Reshaping a Nanobody Against a RelE/ParE Family Toxin

The target was a RelE/ParE family toxin from a type II toxin-antitoxin system of Actinomycetes. The site centred on a helix bearing both greasy and charged side chains, with a second helix, a strand and a loop alongside. Nothing was measured at the bench: all structures and outcomes were computed.

Target sequence: MRVQLTRAAVADLEDAVHHYDQQAAGLGTEFLGAVDRVVERMLMFPDGAPPVDGFPGVRRARVRRFPYGVFYRPGPDALIILRVLHARRDVVGQVLGG

Starting nanobody sequence: QVQLVESGGGLVQAGGSLRLSCAASGFSVSRHMMAWYRQAPGKEREWVAAIDWLIDSTKYADSVKGRFTISRDNAKNTVYLQMNSLKPEDTAVYYCYVSLDSDYWGQGTQVTVSA

Here is the predicted structure of the unmutated complex.
């Protein structure tokens, strides 16, 4: 199963990494490691995370140790990461780009 | 079995260059964030550089930015640290790192930069 990131999800990760690197050297790296663990779990259990109300097919997996969620759509051939959002900025419209 | 094996360390004069290698087994470097850390005598281990597969980014500590380059060769399952313009303060044991189900570290390779 392939993993694909939308352009918005890439920008989300870049912003989060920058944010954490400003707090401490290497903290952005720890954040990316935590995201890697979540993605690995998503690949093993694509339907394991809770669905997002009002957005069929979209699920949110929490990032351990960091207050972020990974919003994704599991598919038959690919798992699409839509957004990676801080819990306080978790707005449903942002998941769908709108 | 997860294993990380560093090589390429040695003694070099200030201003010189070295390339460190981290050969990985038991997982694919193409699907995980990989990093280099270093530890000088009497100091805590500090982060040096990281390479990520999700956003294809590289990141560096301020002390090495512009002088060090992290890269990977997915076919060889190997991560590299190219170290240029070396300074005596770069003297340390360098460790390769990956976070999977737990934290994995190599045994380290010694880099010594003489004045």

Residues are numbered sequentially along each chain, without an antibody numbering scheme. Each design was made from, and compared with, the best one so far, called the parent. Replaced residues always belong to the binder, and the partners they touched belong to the target.

The first design changed methionine 33 to histidine in CDR1. The methionine lay against Thr29, and its backbone hydrogen bonded to Asp36. With histidine swapped in, the nanobody ended up a weaker predicted binder. It could not be placed reliably on the target, perhaps because a rigid, polar ring fitted poorly against the helix.

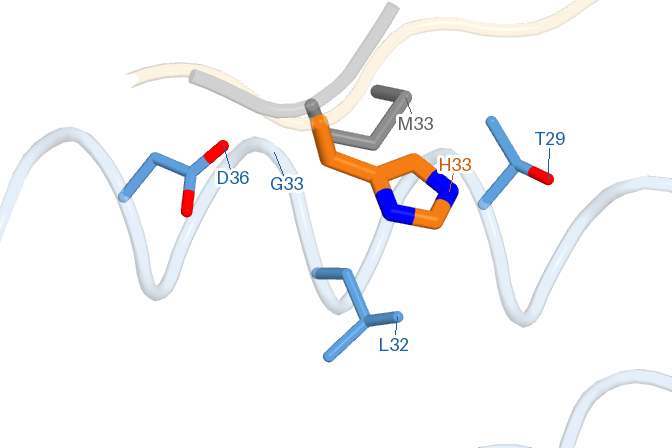
Methionine 33 to histidine near Thr29, Leu32 and Asp36, with the old side chain gray, the new one orange and the target's residues blue. These views use one predicted model apiece and draw its polar contacts as dashes; the text counts only contacts that most of the models share.

The next design paired serine 57 to alanine in CDR2 with serine 99 to threonine in CDR3. Ser57 grazed Leu32, while Ser99 hydrogen bonded to Arg37. The computed verdict was reduced binding. No dependable pose emerged to show which of these modest changes was responsible.

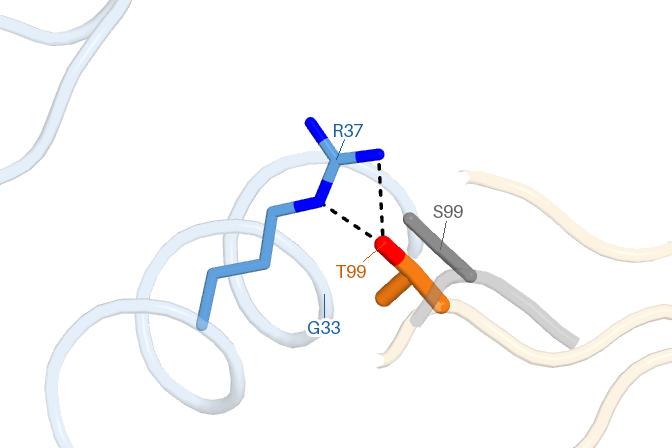
Serine 99 to threonine beside the target's Gly33 and Arg37.

Leucine 54 to asparagine was combined with leucine 100 to phenylalanine. Leu54, in CDR2, nestled against Leu5 and Val35, and the backbone of Leu100, in CDR3, hydrogen bonded to Arg37. The prediction suggested that the pair left affinity lower. The pose was uncertain, but a polar amide would plausibly be a poor partner for that greasy patch.

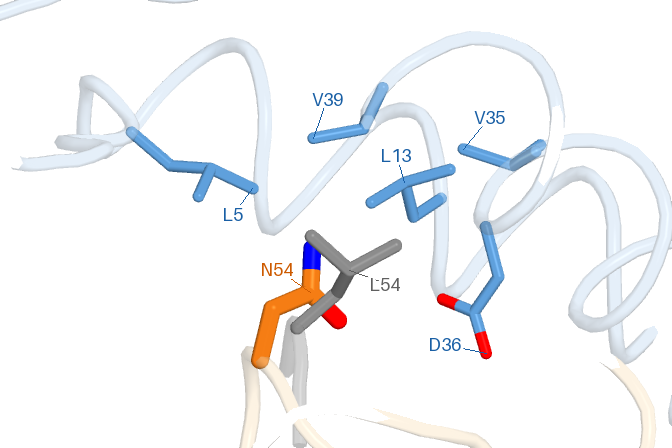
Leucine 54 to asparagine, laid onto the parent's pose, near the target's Leu5, Val35 and Val39.

Tryptophan 53 to alanine came with leucine 54 to tryptophan. Trp53, in CDR2, covered Val3 and Val39 and hydrogen bonded to Asp36, next to the contacts of Leu54 with Leu5 and Val35. Following these replacements, the target was expected to be bound worse than by the parent. No convincing complex formed, suggesting that a large ring one position along could not stand in for the original.

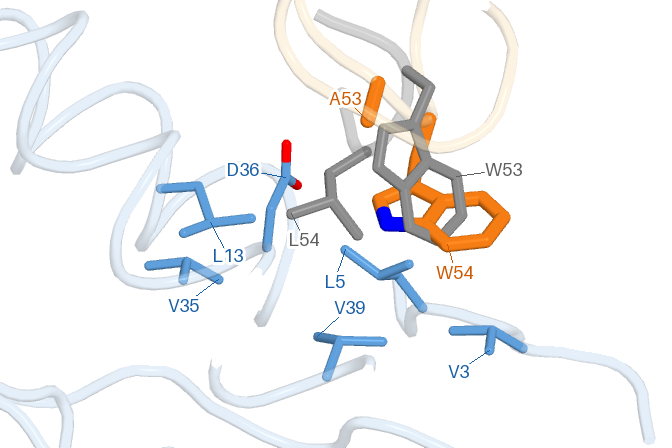
Tryptophan 53 to alanine and leucine 54 to tryptophan, laid onto the parent's pose, near the target's Val3, Leu5, Asp36 and Val39.

Arginine 31 to serine altered a CDR1 residue that only brushed Met1 and Leu43. With serine in place, the binder was predicted to underperform the parent. Its position became uncertain, a result those faint contacts did not explain.

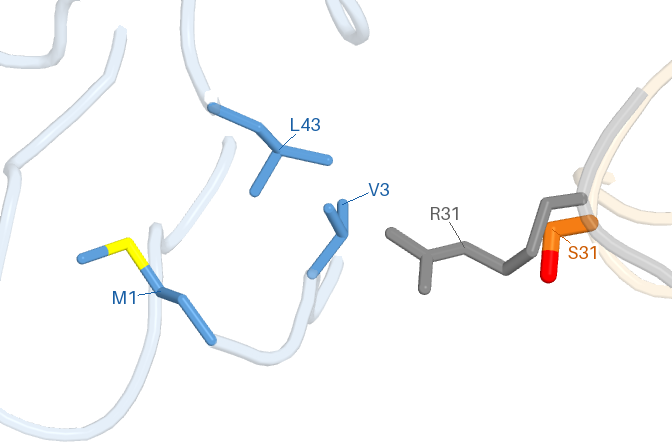
Arginine 31 to serine near the target's Met1, Val3 and Leu43.

Aspartate 52 to tyrosine was tried with leucine 54 to aspartate. Asp52, in CDR2, rested on Leu32 close to the like charge of Asp36, and Leu54 met Leu5 and Val35. The binder's computed affinity fell, and it found no settled pose. Tyrosine may have been too bulky, or the new aspartate may have been costly to bury among hydrocarbon side chains.

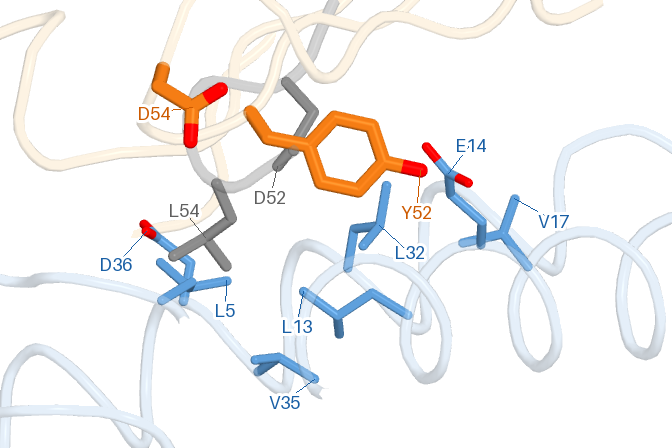
Aspartate 52 to tyrosine and leucine 54 to aspartate near the target's Leu5, Leu32, Val35 and Asp36.

Alanine 35 to leucine accompanied serine 99 to asparagine. Ala35, in CDR1, just reached Thr29, and Ser99 hydrogen bonded to Arg37. Swapping in the pair gave a weaker binder in the model, with no trustworthy placement. Both side chains grew, so crowding was possible at either position.

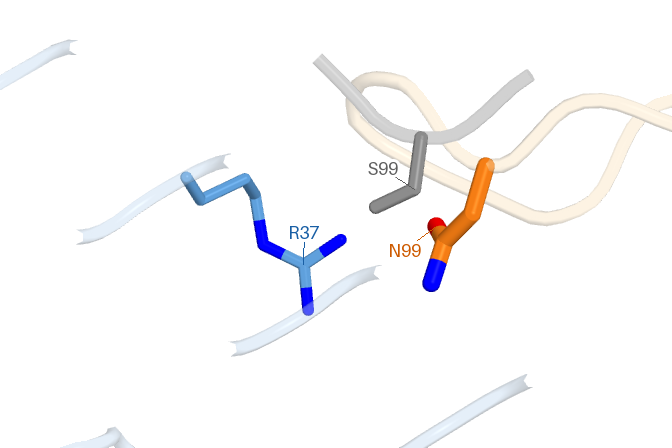
Serine 99 to asparagine beside the target's Arg37.

Methionine 33 to alanine was joined by aspartate 52 to threonine. Met33 touched Thr29 and bonded through its backbone to Asp36, while Asp52 sat on Leu32 near that same acid. The predicted verdict was improved binding, and this design became the parent. Ala33 kept the backbone bond, both new residues packed against Leu32, and the binder's Leu54 reached Val39, although its Ser99 and Asp103 lost their hydrogen bond and salt bridge to Arg37. Relief of charge repulsion and a closer fit to the helix were both plausible causes, and their shares could not be separated.

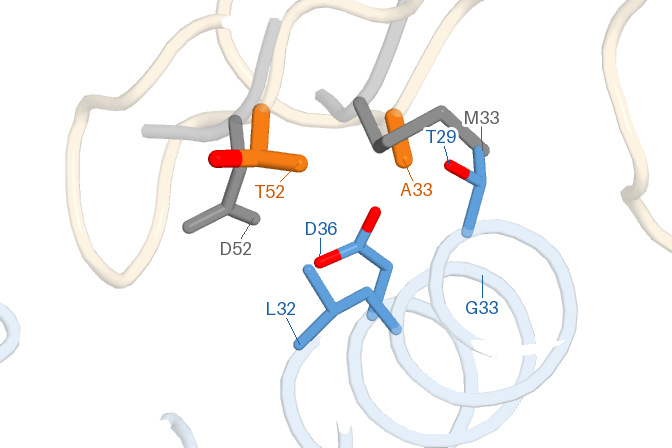
Methionine 33 to alanine and aspartate 52 to threonine near the target's Thr29, Leu32, Gly33 and Asp36.

Tryptophan 53 to phenylalanine was then made alone. The tryptophan lay across Val3, Asp36 and Val39 and hydrogen bonded to Asp36. The replacement appeared to leave modelled affinity lower, and the pose was no longer secure. Phenylalanine is smaller and lacks the indole NH, so being aromatic was probably not enough here.

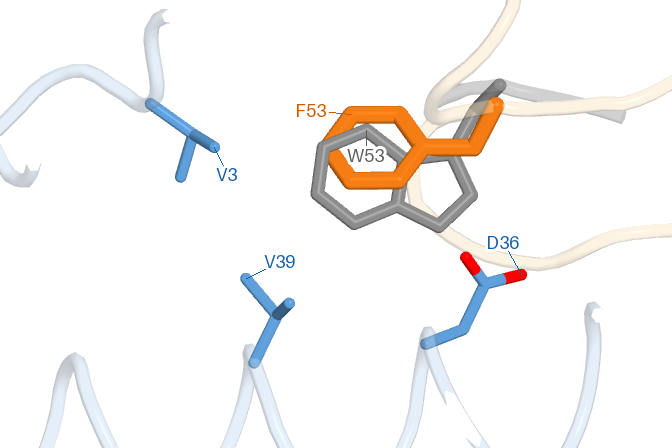
Tryptophan 53 to phenylalanine among the target's Val3, Asp36 and Val39.

Alanine 50 to threonine was paired with tyrosine 97 to histidine. Ala50, in CDR2, pressed on Thr29, and Tyr97, in CDR3, skimmed Glu30. After these changes, the target was predicted to be bound far worse than by the parent. No reliable arrangement was found; a branched side chain may have crowded Thr29, or the smaller ring may have covered too little of the helix.

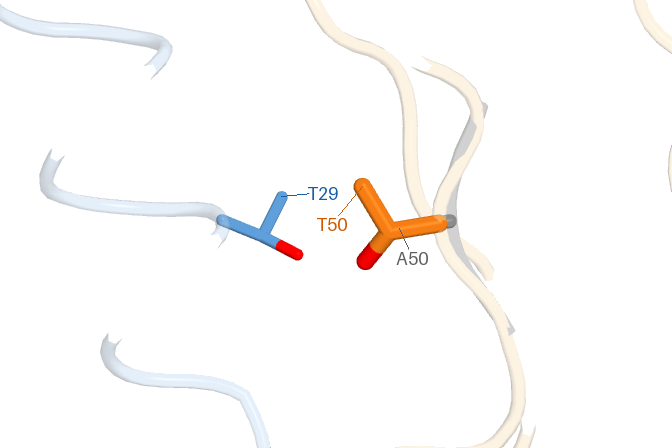
Alanine 50 to threonine, laid onto the parent's pose, beside the target's Thr29.

Arginine 31 to methionine went with isoleucine 55 to tyrosine. Arg31 now lightly touched Asp36 and Leu43, while Ile55, in CDR2, fitted against Leu13 and Leu32. With both in place, the binder fell far short of the parent in the prediction, and its docking was unresolved. Tyrosine may have overfilled the space by the two leucines, though losing Arg31 had already been unfavorable on its own.

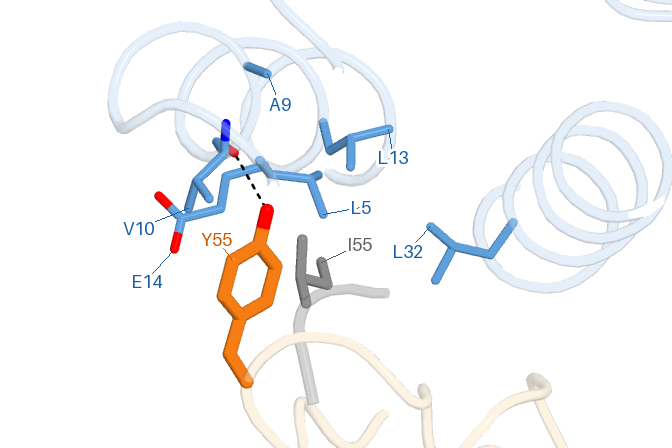
Isoleucine 55 to tyrosine near the target's Val10, Leu13, Glu14 and Leu32.

Alanine 33 to methionine was combined with tryptophan 53 to glycine. Ala33 met Leu32 and Trp53 met Val3 and Val39, and each hydrogen bonded to Asp36. Predicted affinity fell steeply, leaving no credible pose. Removing the whole indole was a likely cause, but the restored bulk at position 33 could have contributed.

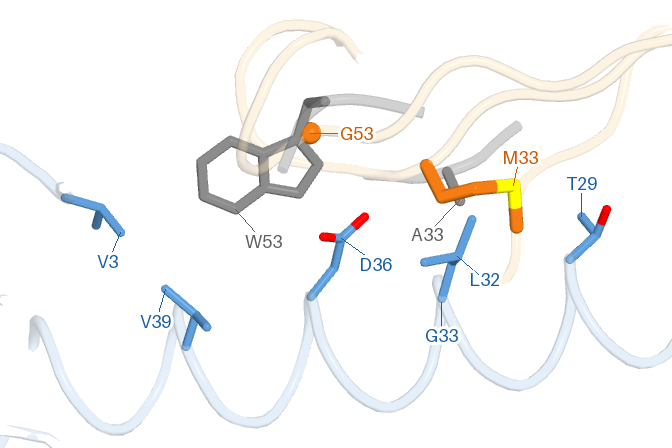
Alanine 33 to methionine and tryptophan 53 to glycine near the target's Val3, Leu32, Asp36 and Val39.

Histidine 32 to phenylalanine came with serine 99 to glutamate. His32, in CDR1, made glancing contact with Asp36 and Glu40, as Ser99 did with Gly33 and Arg37. With these swapped in, the nanobody was modelled as a weaker binder and could not be positioned with confidence. A nonpolar ring may have suited the acids poorly, or glutamate may have been too long for the space over Gly33.

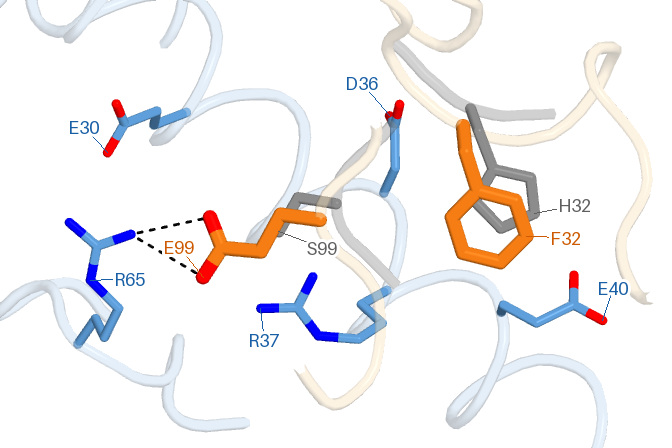
Histidine 32 to phenylalanine and serine 99 to glutamate near the target's Asp36, Arg37 and Glu40.

Alanine 33 to tryptophan enlarged the residue that packed against Leu32 and bonded through its backbone to Asp36. The computed verdict was greatly reduced binding. No well-defined complex remained, and since this replacement stood alone, it suggested that there was little spare room against the helix.

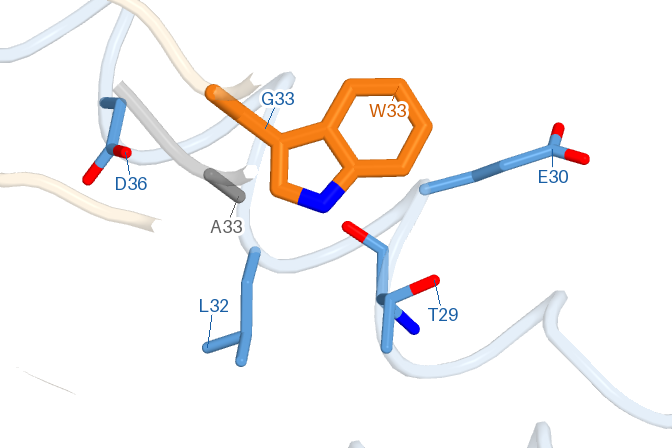
Alanine 33 to tryptophan near the target's Thr29, Leu32, Gly33 and Asp36.

Arginine 31 to asparagine was made with alanine 33 to methionine. Arg31 lay at the fringe of Asp36 and Leu43, and Ala33 held its contacts with Leu32 and Asp36. The pair seemed to leave predicted affinity much lower. The binding mode was doubtful, and either the lost arginine or crowding at position 33 would have fitted the earlier results.

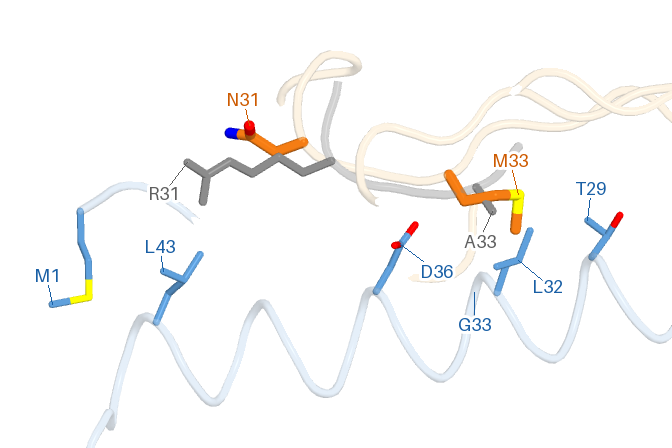
Arginine 31 to asparagine and alanine 33 to methionine near the target's Leu32, Asp36 and Leu43.

Tyrosine 97 to tryptophan changed a residue that scarcely reached Glu30. Following this replacement, the target was expected to be bound far better than by the parent, and the design took its place. Trp97 packed against both Thr29 and Glu30. Its broader ring probably filled space that tyrosine had left open near the start of the helix.

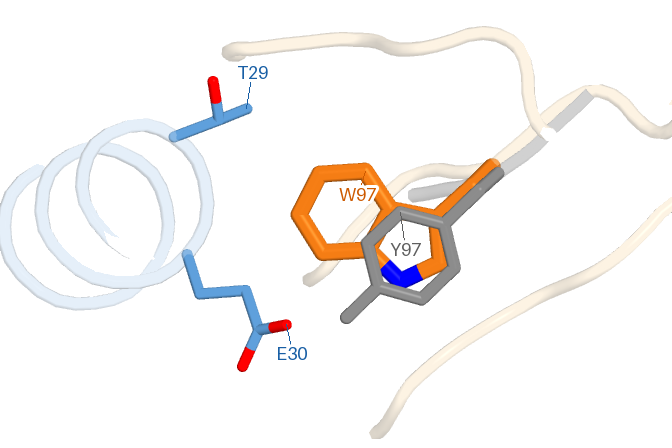
Tyrosine 97 to tryptophan beside the target's Thr29 and Glu30.

Histidine 32 to arginine was paired with leucine 100 to aspartate. In the new parent, His32 touched and hydrogen bonded to Glu40, while Leu100 only grazed Arg37. With both in place, the binder was predicted to outperform the parent, and they were carried forward. Arg32 formed a salt bridge with Glu40, and Asp100 formed one with Arg37. The binder's Ser99 settled onto Gly33, while its Ile55 and Lys59 lost contact with Val10 and Val17, respectively. Together, the matched charges apparently outweighed these losses and the nearness of Arg32 to the positive Arg37.

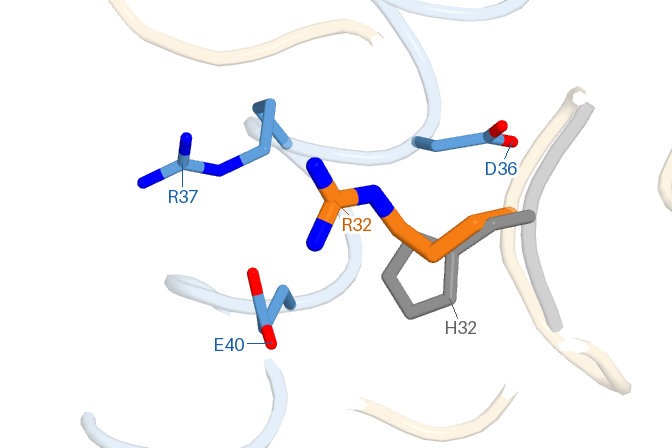
Histidine 32 to arginine near the target's Asp36, Arg37 and Glu40.

Arginine 32 to isoleucine replaced the residue that bridged to Glu40 while lying close to Arg37. Through this change, the binder's computed affinity dropped sharply. Ile32 made only faint contact with Asp36. The binder's Trp53 lost its hydrogen bond to Asp36 and its Ser99 left Gly33, although Lys59 gained a salt bridge with Asp21. The bridge to Glu40 thus seemed worth more than relief from the like charge, and may have steadied neighboring contacts.

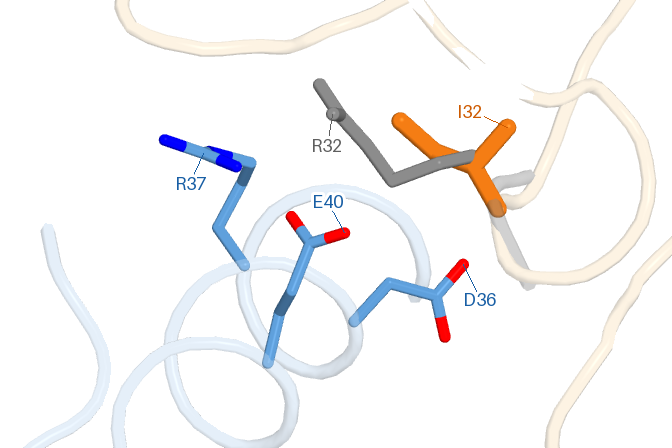
Arginine 32 to isoleucine near the target's Asp36, Arg37 and Glu40.

Alanine 33 to lysine was combined with aspartate 103 to leucine. Ala33 sat against Leu32 with its backbone bonded to Asp36, and Asp103, in CDR3, just brushed Arg65. Swapping in the pair gave a far weaker predicted binder with no clear pose. Lysine was probably too long for position 33 despite the acid nearby, though the second replacement could not be ruled out.

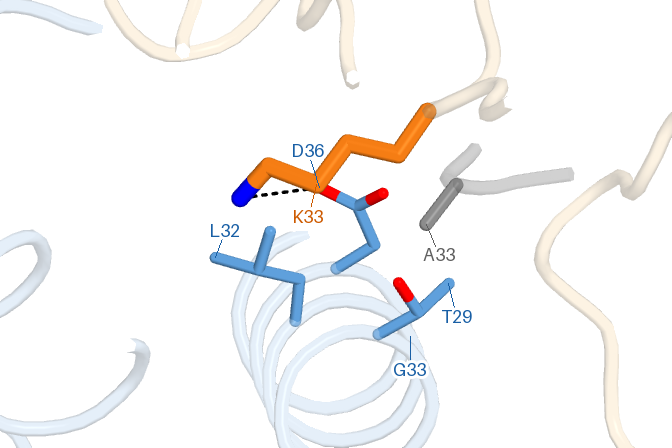
Alanine 33 to lysine near the target's Thr29, Leu32, Gly33 and Asp36.

The best design overall carried Arg32, Ala33, Thr52, Trp97 and Asp100. It was predicted to bind far better than the starting nanobody, with a confidently modelled interface.

Final sequence: QVQLVESGGGLVQAGGSLRLSCAASGFSVSRRAMAWYRQAPGKEREWVAAITWLIDSTKYADSVKGRFTISRDNAKNTVYLQMNSLKPEDTAVYYCWVSDDSDYWGQGTQVTVSA

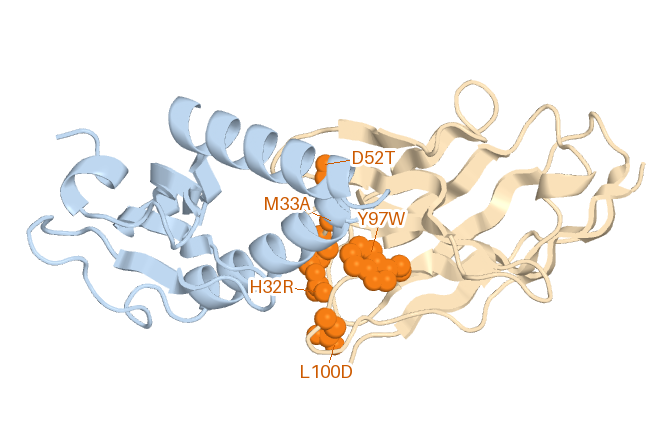
The whole final complex, with the target pale blue, the binder pale orange and the side chains that differ from the start as orange spheres.

The predictions favored a binder that hugged the target's central helix with small residues and flanked them with large rings. Alanine at 33 and neutral threonine at 52 lay against Leu32, Ala50 against Thr29 and Ser99 against Gly33. Tryptophan was preferred at 53, covering Val3 and Val39 and hydrogen bonding to Asp36, and at 97, covering Thr29 and Glu30. Aliphatic Leu54 and Ile55 served the greasy surface formed by the target's Leu13, Leu32, Val35 and Val39. At the edge, Arg32 and Asp100 answered the charges of the target's Glu40 and Arg37. The framework's Tyr37, hydrogen bonded to Glu30, and Trp47, against Ala25 and Gly26, completed the interface but were never varied.

The predictions most clearly disfavored bulk at binder position 33, a smaller ring at 53, a nonpolar residue in place of Arg32 and the loss of Arg31. On the weaker evidence of paired replacements, they also argued against an acid at 52, polar side chains at 54 and larger ones at 50, 55 or 99.